User: The target is a fibronectin type-III domain of human receptor-type tyrosine-protein phosphatase beta. What site does this antibody Fv face?

Target: PASVSHLRGSNRNTTDSLWFNWSPASGDFDFYELILYNPNGTKKENWKDKDLTEWRFQGLVPGRKYVLWVVTHSGDLSNKVTAESRTA

Starting Fv: VH: QVQLVQSGAEVKKPGSSVKVSCKASGYTFDDMEISWVRQAPGQGLEYLGIILPLAGHANYNEKFKGRVTITADKSTSTAYMELSSLRSEDTAVYYCARTDPGLFPSKDNDFVWGQGTMVTVSS VL: DVVMTQSPLSLPVTLGQPASISCRSSQSLDKYYGPNSLYWFQQRPGQSPRRLIYKASSRASGVPDRFSGSGSGTDFTLKISRVEAEDVGVYYCMQPGENSLTFGQGTKLEIK

Co-folded model of the target and the binder:
Amino acid sequence: PASVSHLRGSNRNTTDSLWFNWSPASGDFDFYELILYNPNGTKKENWKDKDLTEWRFQGLVPGRKYVLWVVTHSGDLSNKVTAESRTA
Amino acid sequence: QVQLVQSGAEVKKPGSSVKVSCKASGYTFDDMEISWVRQAPGQGLEYLGIILPLAGHANYNEKFKGRVTITADKSTSTAYMELSSLRSEDTAVYYCARTDPGLFPSKDNDFVWGQGTMVTVSS
Amino acid sequence: DVVMTQSPLSLPVTLGQPASISCRSSQSLDKYYGPNSLYWFQQRPGQSPRRLIYKASSRASGVPDRFSGSGSGTDFTLKISRVEAEDVGVYYCMQPGENSLTFGQGTKLEIK
Repeated sequence: PASVSHLRGSNRNTTDSLWFNWSPASGDFDFYELILYNPNGTKKENWKDKDLTEWRFQGLVPGRKYVLWVVTHSGDLSNKVTAESRTA
Repeated sequence: QVQLVQSGAEVKKPGSSVKVSCKASGYTFDDMEISWVRQAPGQGLEYLGIILPLAGHANYNEKFKGRVTITADKSTSTAYMELSSLRSEDTAVYYCARTDPGLFPSKDNDFVWGQGTMVTVSS
Repeated sequence: DVVMTQSPLSLPVTLGQPASISCRSSQSLDKYYGPNSLYWFQQRPGQSPRRLIYKASSRASGVPDRFSGSGSGTDFTLKISRVEAEDVGVYYCMQPGENSLTFGQGTKLEIK
């Protein structure tokens, strides 16, 4: 499957949230997997409907870097893209 | 092709530290996880910790809290595992492995093991 | 915290006969989307482990089709339809958690 495009993050002038948005993957696929890596080394996985183009992560630590993977899944195949953003 | 090449065998005294390297090639180092796993002679596989080099911070098995440090050097595509306060029961082969960053593996995200590094702790 | 329990731990098999290894997780591995994330690894004597099966039933590249994986939820099985001499070794199931890798105890397959 194709990956999403134009993946980017923004804190929108907040200290505890990050918004990530993207353009949909082209072609057919089944769903997204979102994996957020926290600054303490832990990660959190979320599964999302294929129609989603944005997600807000809440409860984050101010002034820290976060890394997000957005993975498109189609059967046994996948494709991924990453972005970073910092809370304010 | 994907390769993980580890540093050579080490013989250490109790109370010292060991640092094992794992040099990656054949893929983009920054965006795939490196896990560390050990195997004592005749025993099973034991997870130590994991790092995504792009994220820069590792997560550890609680059993080894305070004794293990995992780092990644993106400029050299090399991961490191350091185990301190060594004991004889730390004698094992230490493996690095490239793992899928997600909980949902695919054919494109091969799980690949390094060749292993024997660490012997003896007085 | 998920615990993975394999049985049997020792598996003597006659050449050419089938072999079956069970792996049970302490919690369901079912996901809202997609298959269970369950691996099988083979470790031949003196070698690093190698991936045999991922997603419970998908064979990795280069793995002979006599190896098959099945199961879902808490119960998973690795089968070898006809054991060959090169299949001697220890087999591990593994479940990746969000922040950990959890291995079964291993099953030592030997030729009788």

Advisor: The site is mostly beta strand, with a few loop residues, and mixes aromatic and charged side chains. All structures here are predicted, and every binding outcome is computed from them, not measured. Numbering runs sequentially along each chain. Each step is compared with the reference, the best design so far.

User: What does heavy-chain P101→A do?

Advisor: This CDR-H3 proline rests against target W69 and K80, and its backbone hydrogen-bonds to target K43. Predicted affinity falls sharply, so the starting design stays the reference. The variant cannot be placed reliably on the target. Proline's ring probably supplies both packing and loop rigidity.

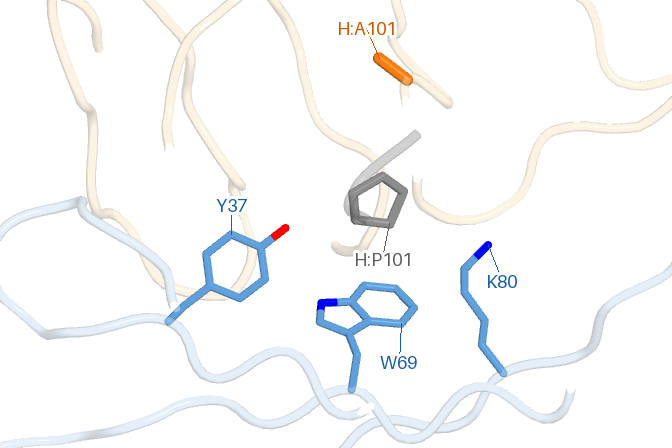
Heavy-chain P101→A is overlaid on the reference pose, with the old side chain gray, the new one orange, and target Y37, W69 and K80 blue. Dashes in these pictures mark polar contacts in a single prediction; the discussion ignores those that don't recur across predictions.

User: And light-chain P96→K?

Advisor: This CDR-L3 proline has no consistent target contact. Predicted affinity rises, and the mutation is carried forward. Lysine has no consistent contact either, but light-chain K31 gains a salt bridge to target E45, and the heavy-chain D31 and F104 backbones gain hydrogen bonds. The benefit may be indirect, through loop positioning.

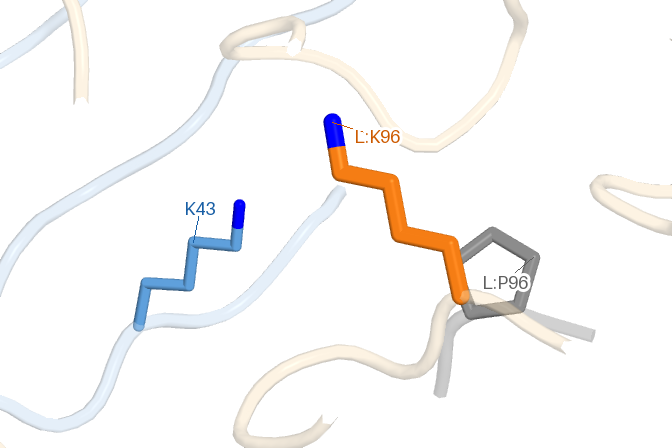
Light-chain P96→K is shown with target K43.

User: What about heavy-chain P105→L?

Advisor: The proline, in CDR-H3, only grazes target D76. With leucine, predicted affinity falls, so proline stays. Leucine brushes target V71, H73 and S78, while contacts shift elsewhere, including losses at target W69. A change in loop shape is a plausible cause.

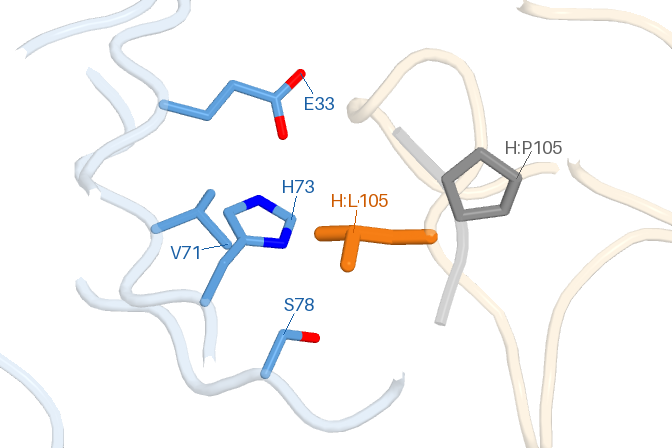
Heavy-chain P105→L appears with target E33, V71, H73 and S78.

User: How does heavy-chain L103→G fare?

Advisor: This CDR-H3 leucine lies against target E45 and hydrogen-bonds through its backbone to target E33. Predicted affinity falls, and the reference stands. Glycine keeps the backbone bond but loses the packing, and its flexibility may also loosen the loop.

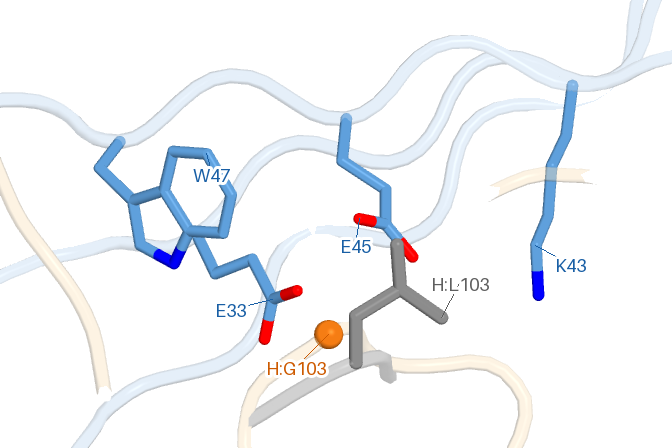
Heavy-chain L103→G is drawn with target E33, K43, E45 and W47.

User: Suppose heavy-chain D31→G, M32→Y and H57→F come together.

Advisor: In CDR-H1, D31 has a backbone hydrogen bond to target W69 and a salt bridge to target K80, while M32 skims both. H57, in CDR-H2, touches target P39. Predicted affinity rises, and all three join the reference.

Heavy-chain G31 and Y32 make only glancing contact, but F57 spreads across target Y37, N38, P39, K65 and V67. A nonpolar ring probably suits that patch, though the step does not isolate it. Heavy-chain D100 also gains a salt bridge to target K80.

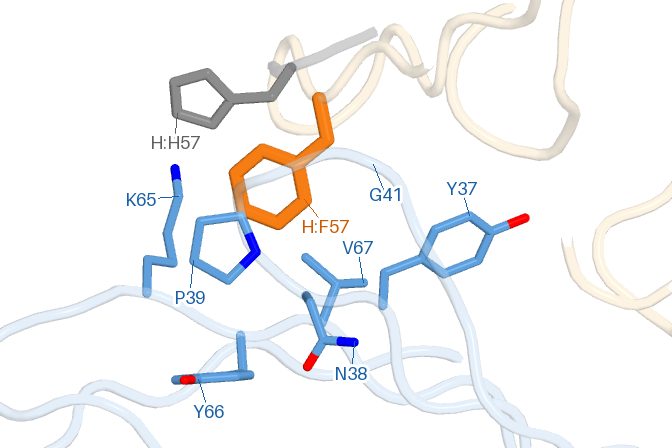
Heavy-chain H57→F is shown among target Y37, N38, P39, K65 and V67.

User: What of heavy-chain L52→H with light-chain E98→R and N99→D?

Advisor: L52, in CDR-H2, sits against target Y37 and V67. In CDR-L3, E98 touches target K44 and bonds to the target E45 backbone, while N99 touches target T42 and bonds to the target K43 backbone. Predicted affinity falls steeply, and none is kept.

Histidine contacts target Y37 and W69, aspartate preserves asparagine's contacts, and arginine pairs with target E45, which loses its bridge to light-chain K31. Polarity at a hydrophobic contact or positive charge near the target's lysines could be responsible.

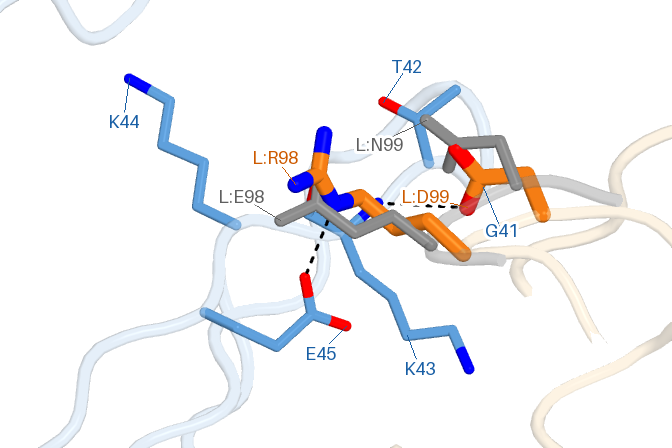
Light-chain E98→R and N99→D appear with target T42, K43, K44 and E45.

User: And heavy-chain L54→W?

Advisor: This CDR-H2 leucine leans on target T82. Predicted affinity falls, so leucine remains. Tryptophan keeps that contact, reaches target V67 and hydrogen-bonds to target E84, so the contacts do not explain the loss.

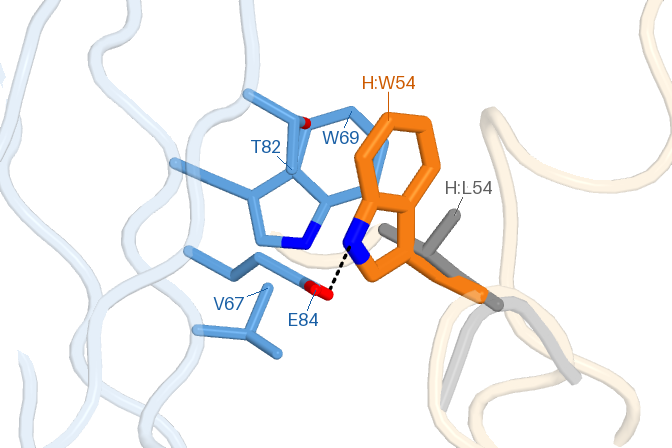
Heavy-chain L54→W is drawn with target V67, W69, T82 and E84.

User: What happens with heavy-chain F104→R?

Advisor: This CDR-H3 ring meets target F31 and W47, and its backbone bonds to target E33. Predicted affinity holds about level, leaving the reference unchanged. Arginine keeps the backbone bond, lies along target E33 and H73, and forms a salt bridge with target E45. That pairing may offset the lost aromatic packing.

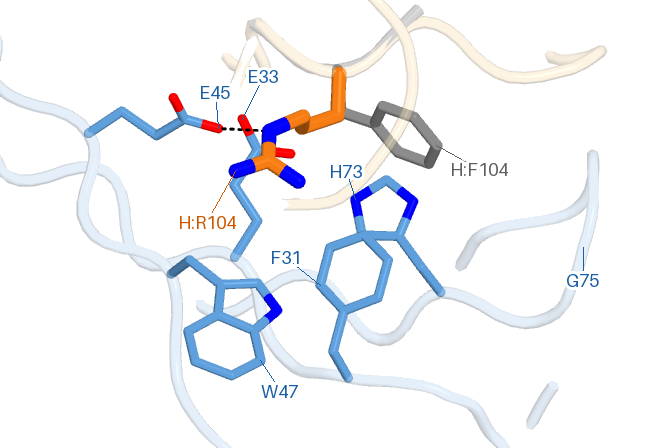
Heavy-chain F104→R is shown with target F31, E33, E45, W47 and H73.

User: How about light-chain K55→V?

Advisor: The CDR-L2 lysine forms a salt bridge with target D76. Predicted affinity hardly moves, and lysine stays. Valine makes no lasting contact, and light-chain Y54 also lets go of target D76, suggesting that these interactions contribute little overall.

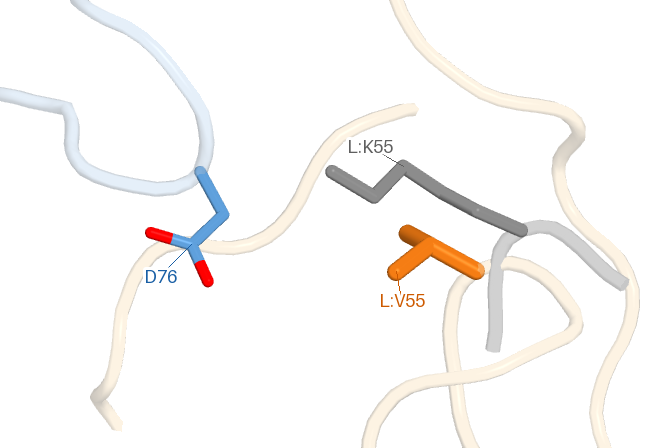
Light-chain K55→V appears with target D76.

User: And light-chain N36→Y?

Advisor: This CDR-L1 asparagine has no persistent target contact. Predicted affinity rises, making this variant the reference. Tyrosine both hydrogen-bonds to and packs against target E45 and W47, while light-chain K31 shifts from the former to the latter. A longer side chain with a ring and a hydroxyl likely suits this mixed acidic and aromatic surface.

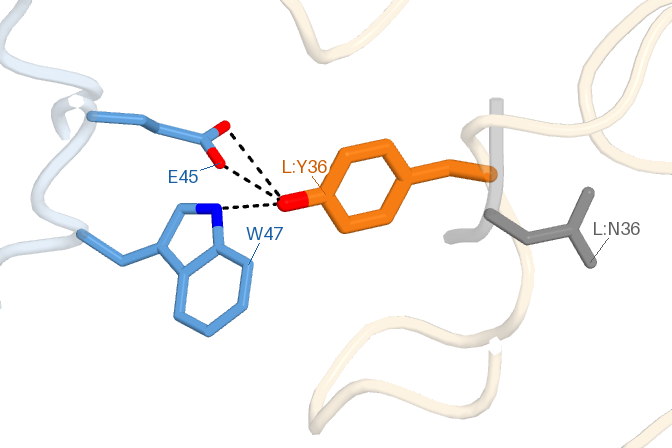
Light-chain N36→Y is drawn with target E45 and W47.

User: What follows from heavy-chain Y32→W, D100→S and S106→R?

Advisor: Y32 grazes target K80. In CDR-H3, D100 pairs with that lysine and S106 hydrogen-bonds to target S78. Predicted affinity falls, and the set is dropped. Tryptophan makes only light contact, serine loses the salt bridge, and arginine keeps the hydrogen bond but brings positive charge near target K80. Poorer charge matching there is a reasonable guess, though no mutation is isolated.

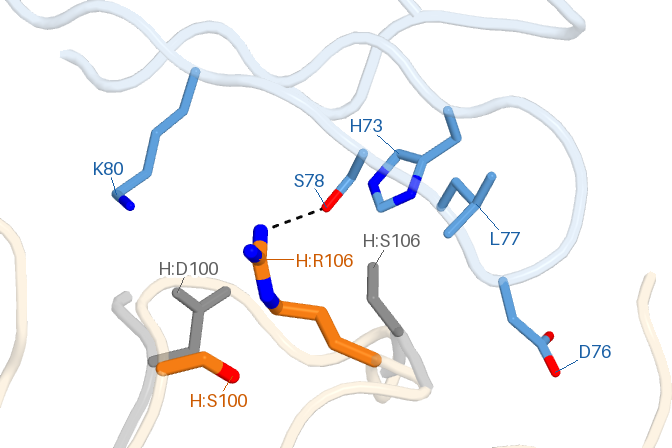
Heavy-chain S106→R and D100→S are shown with target D76, L77, S78 and K80.

User: What does heavy-chain F104→Y do?

Advisor: In the current reference, the ring touches target F31 and H73, with the backbone bonded to target E33. Predicted affinity is essentially unchanged, so phenylalanine stays. Tyrosine makes the same contacts, and its hydroxyl apparently adds little.

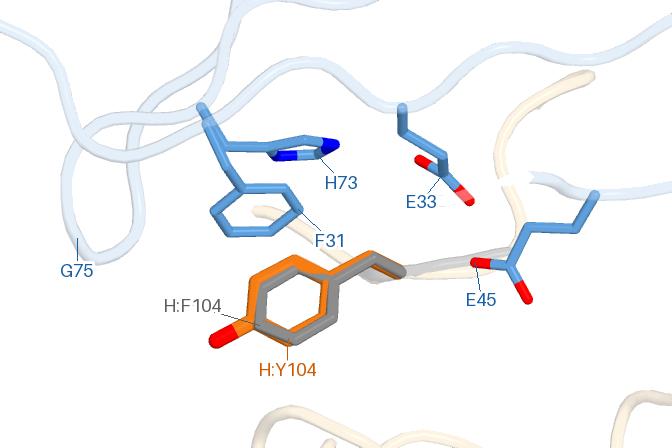
Heavy-chain F104→Y appears with target F31, E33 and H73.

User: Consider heavy-chain L52→V and F57→D with light-chain Y54→E.

Advisor: Both heavy-chain residues cover target Y37 and V67, with F57 extending to target N38, P39 and K65. Light-chain Y54, a framework residue, touches and hydrogen-bonds to target D76. Predicted affinity falls a long way, and the reference stands.

Valine retains only target Y37, aspartate merely skims the neighbouring target loop, and glutamate has no stable partner. Lost hydrophobic cover probably matters, perhaps alongside repulsion from target D76, but their shares cannot be separated.

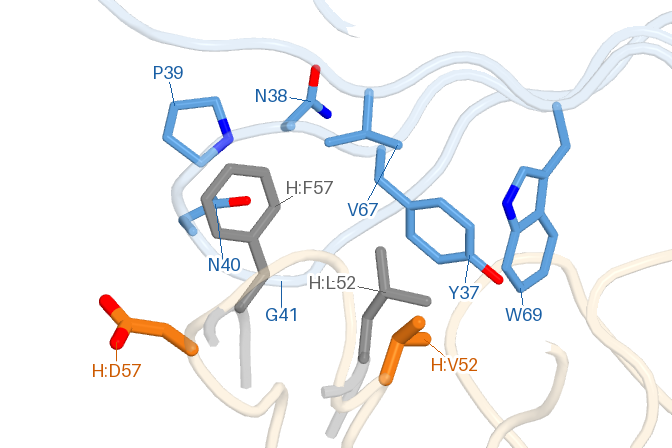
Heavy-chain F57→D and L52→V are drawn with target Y37, P39, V67 and W69.

User: And heavy-chain G102→D and L103→Y with light-chain E98→D?

Advisor: G102, in CDR-H3, brushes target E33 and I35. L103 lies against target K43 and E45, its backbone bonded to target E33. Light-chain E98 has a salt bridge to target K44 and bonds to the target E45 backbone. There is a large fall in predicted affinity, so none carries forward.

Tyrosine preserves leucine's contacts. Heavy-chain D102 bonds to target S78 but sits near target E33, while light-chain D98 loses glutamate's interactions and lies near target E45. Repulsion between acids may hurt at either place.

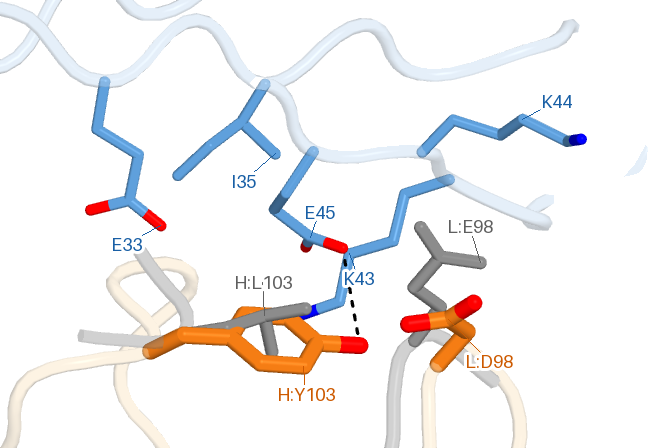
Heavy-chain L103→Y and light-chain E98→D are shown with target E33, K43, K44 and E45.

User: What about heavy-chain E33→L, L52→Q and L54→T?

Advisor: Heavy-chain E33, in CDR-H1, hydrogen-bonds to target Y37 and forms a salt bridge with target K43. L52 touches target Y37 and V67, and L54 touches target T82. Predicted affinity falls heavily, and all three are discarded.

Leucine still meets target Y37 but cannot make either polar bond. Glutamine contacts target Y37 and W69, and threonine contacts target V67 and E84. The missing bonds are a plausible cause, though the more polar CDR-H2 may contribute.

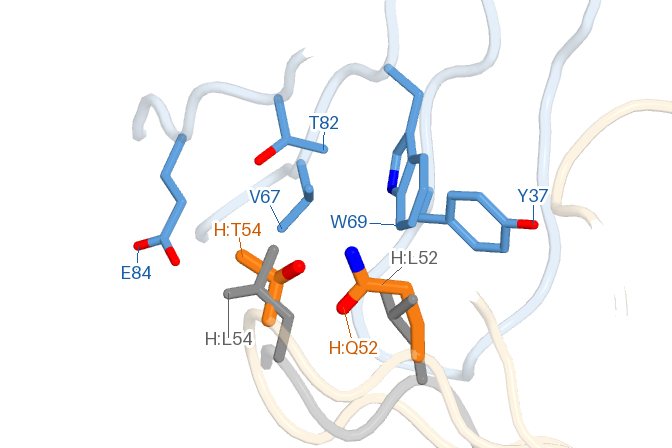
Heavy-chain L54→T and L52→Q appear with target Y37, V67, W69, T82 and E84.

User: How does light-chain Y32→K fare?

Advisor: This CDR-L1 tyrosine just reaches target W47. Predicted affinity stays about the same, and the reference is retained. Lysine finds no regular partner, so the ring's faint contact seems dispensable.

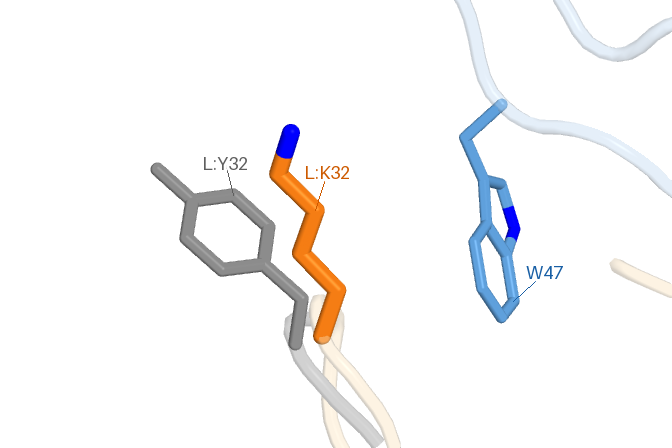
Light-chain Y32→K is drawn with target W47.

User: And light-chain E98→K alone?

Advisor: The glutamate packs and pairs with target K44 and bonds to the target E45 backbone. Predicted affinity falls, so glutamate stays. Lysine only grazes target K43 and E45, and some heavy-chain contacts shift. Together with the arginine and aspartate combinations, this suggests that both negative charge and reach matter here.

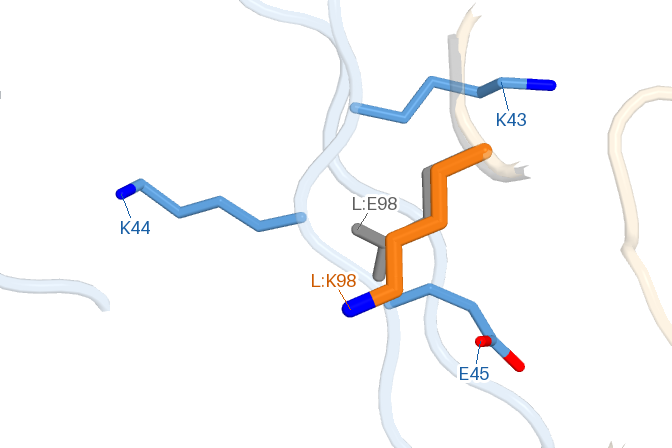
Light-chain E98→K is shown with target K43, K44 and E45.

User: What happens with heavy-chain L52→W, F104→S and K107→Y?

Advisor: L52 rests on target Y37 and V67. F104 meets target F31 and H73 and bonds to target E33, while K107, in CDR-H3, bonds backbone to backbone with target D76. Predicted affinity falls sharply, and the set is not kept.

Tryptophan hydrogen-bonds to target Y37 but trades target V67 for G41 and K43. Serine makes only faint contact, and tyrosine makes none consistently. Excess bulk in CDR-H2 and lost CDR-H3 contacts could both contribute.

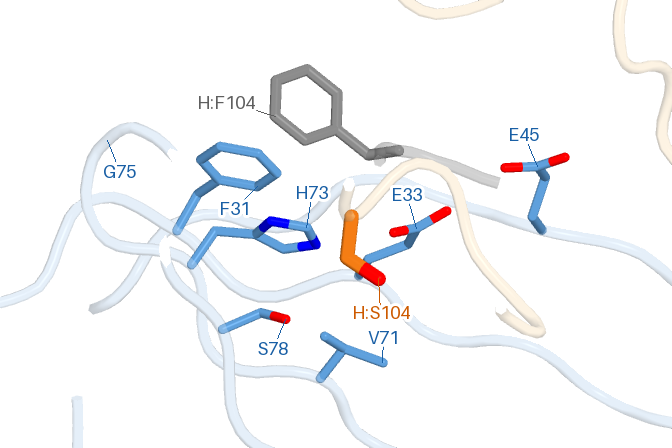
Heavy-chain F104→S appears with target F31, E33, H73 and S78.

User: Which design is best overall?

Advisor: It carries heavy-chain D31→G, M32→Y and H57→F with light-chain P96→K and N36→Y. Its predicted affinity is far above the starting design's, and its interface is modelled with confidence.

Final Fv: VH: QVQLVQSGAEVKKPGSSVKVSCKASGYTFDGYEISWVRQAPGQGLEYLGIILPLAGFANYNEKFKGRVTITADKSTSTAYMELSSLRSEDTAVYYCARTDPGLFPSKDNDFVWGQGTMVTVSS VL: DVVMTQSPLSLPVTLGQPASISCRSSQSLDKYYGPYSLYWFQQRPGQSPRRLIYKASSRASGVPDRFSGSGSGTDFTLKISRVEAEDVGVYYCMQKGENSLTFGQGTKLEIK

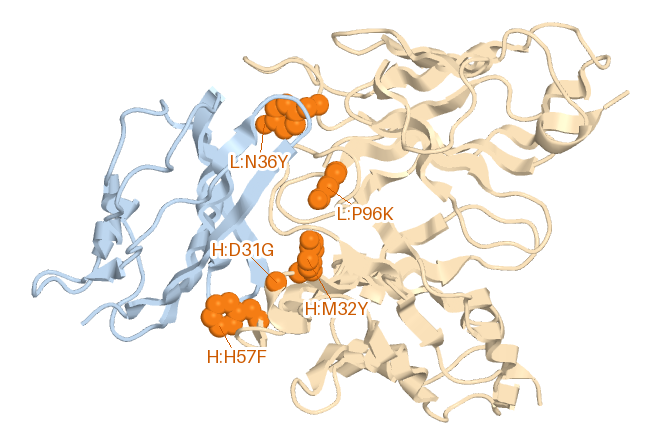
The whole final complex shows the target in pale blue and the binder in pale orange, with side chains that differ from the start as orange spheres.

User: What does this target want from a binder?

Advisor: In CDR-H3, the predictions favor prolines at heavy-chain 101 and 105, and leucine over glycine at 103. Heavy-chain 104 accepts phenylalanine, tyrosine or arginine, all large. They also favor light-chain tyrosine at 36 against target E45 and W47, glutamate at 98 beside target K44, and lysine at 96, which seems to act indirectly.

Combined mutations suggest, less firmly, that target Y37 and V67 suit nonpolar heavy-chain L52 and F57, and that target K43 and K80 suit acidic heavy-chain E33 and D100. Light-chain 32 and 55 each tolerate the substitution tried.

The predictions argue against tryptophan at heavy-chain 54, stripping hydrophobic cover from target Y37 and V67, and placing like charges beside target E33, K44, E45 or K80.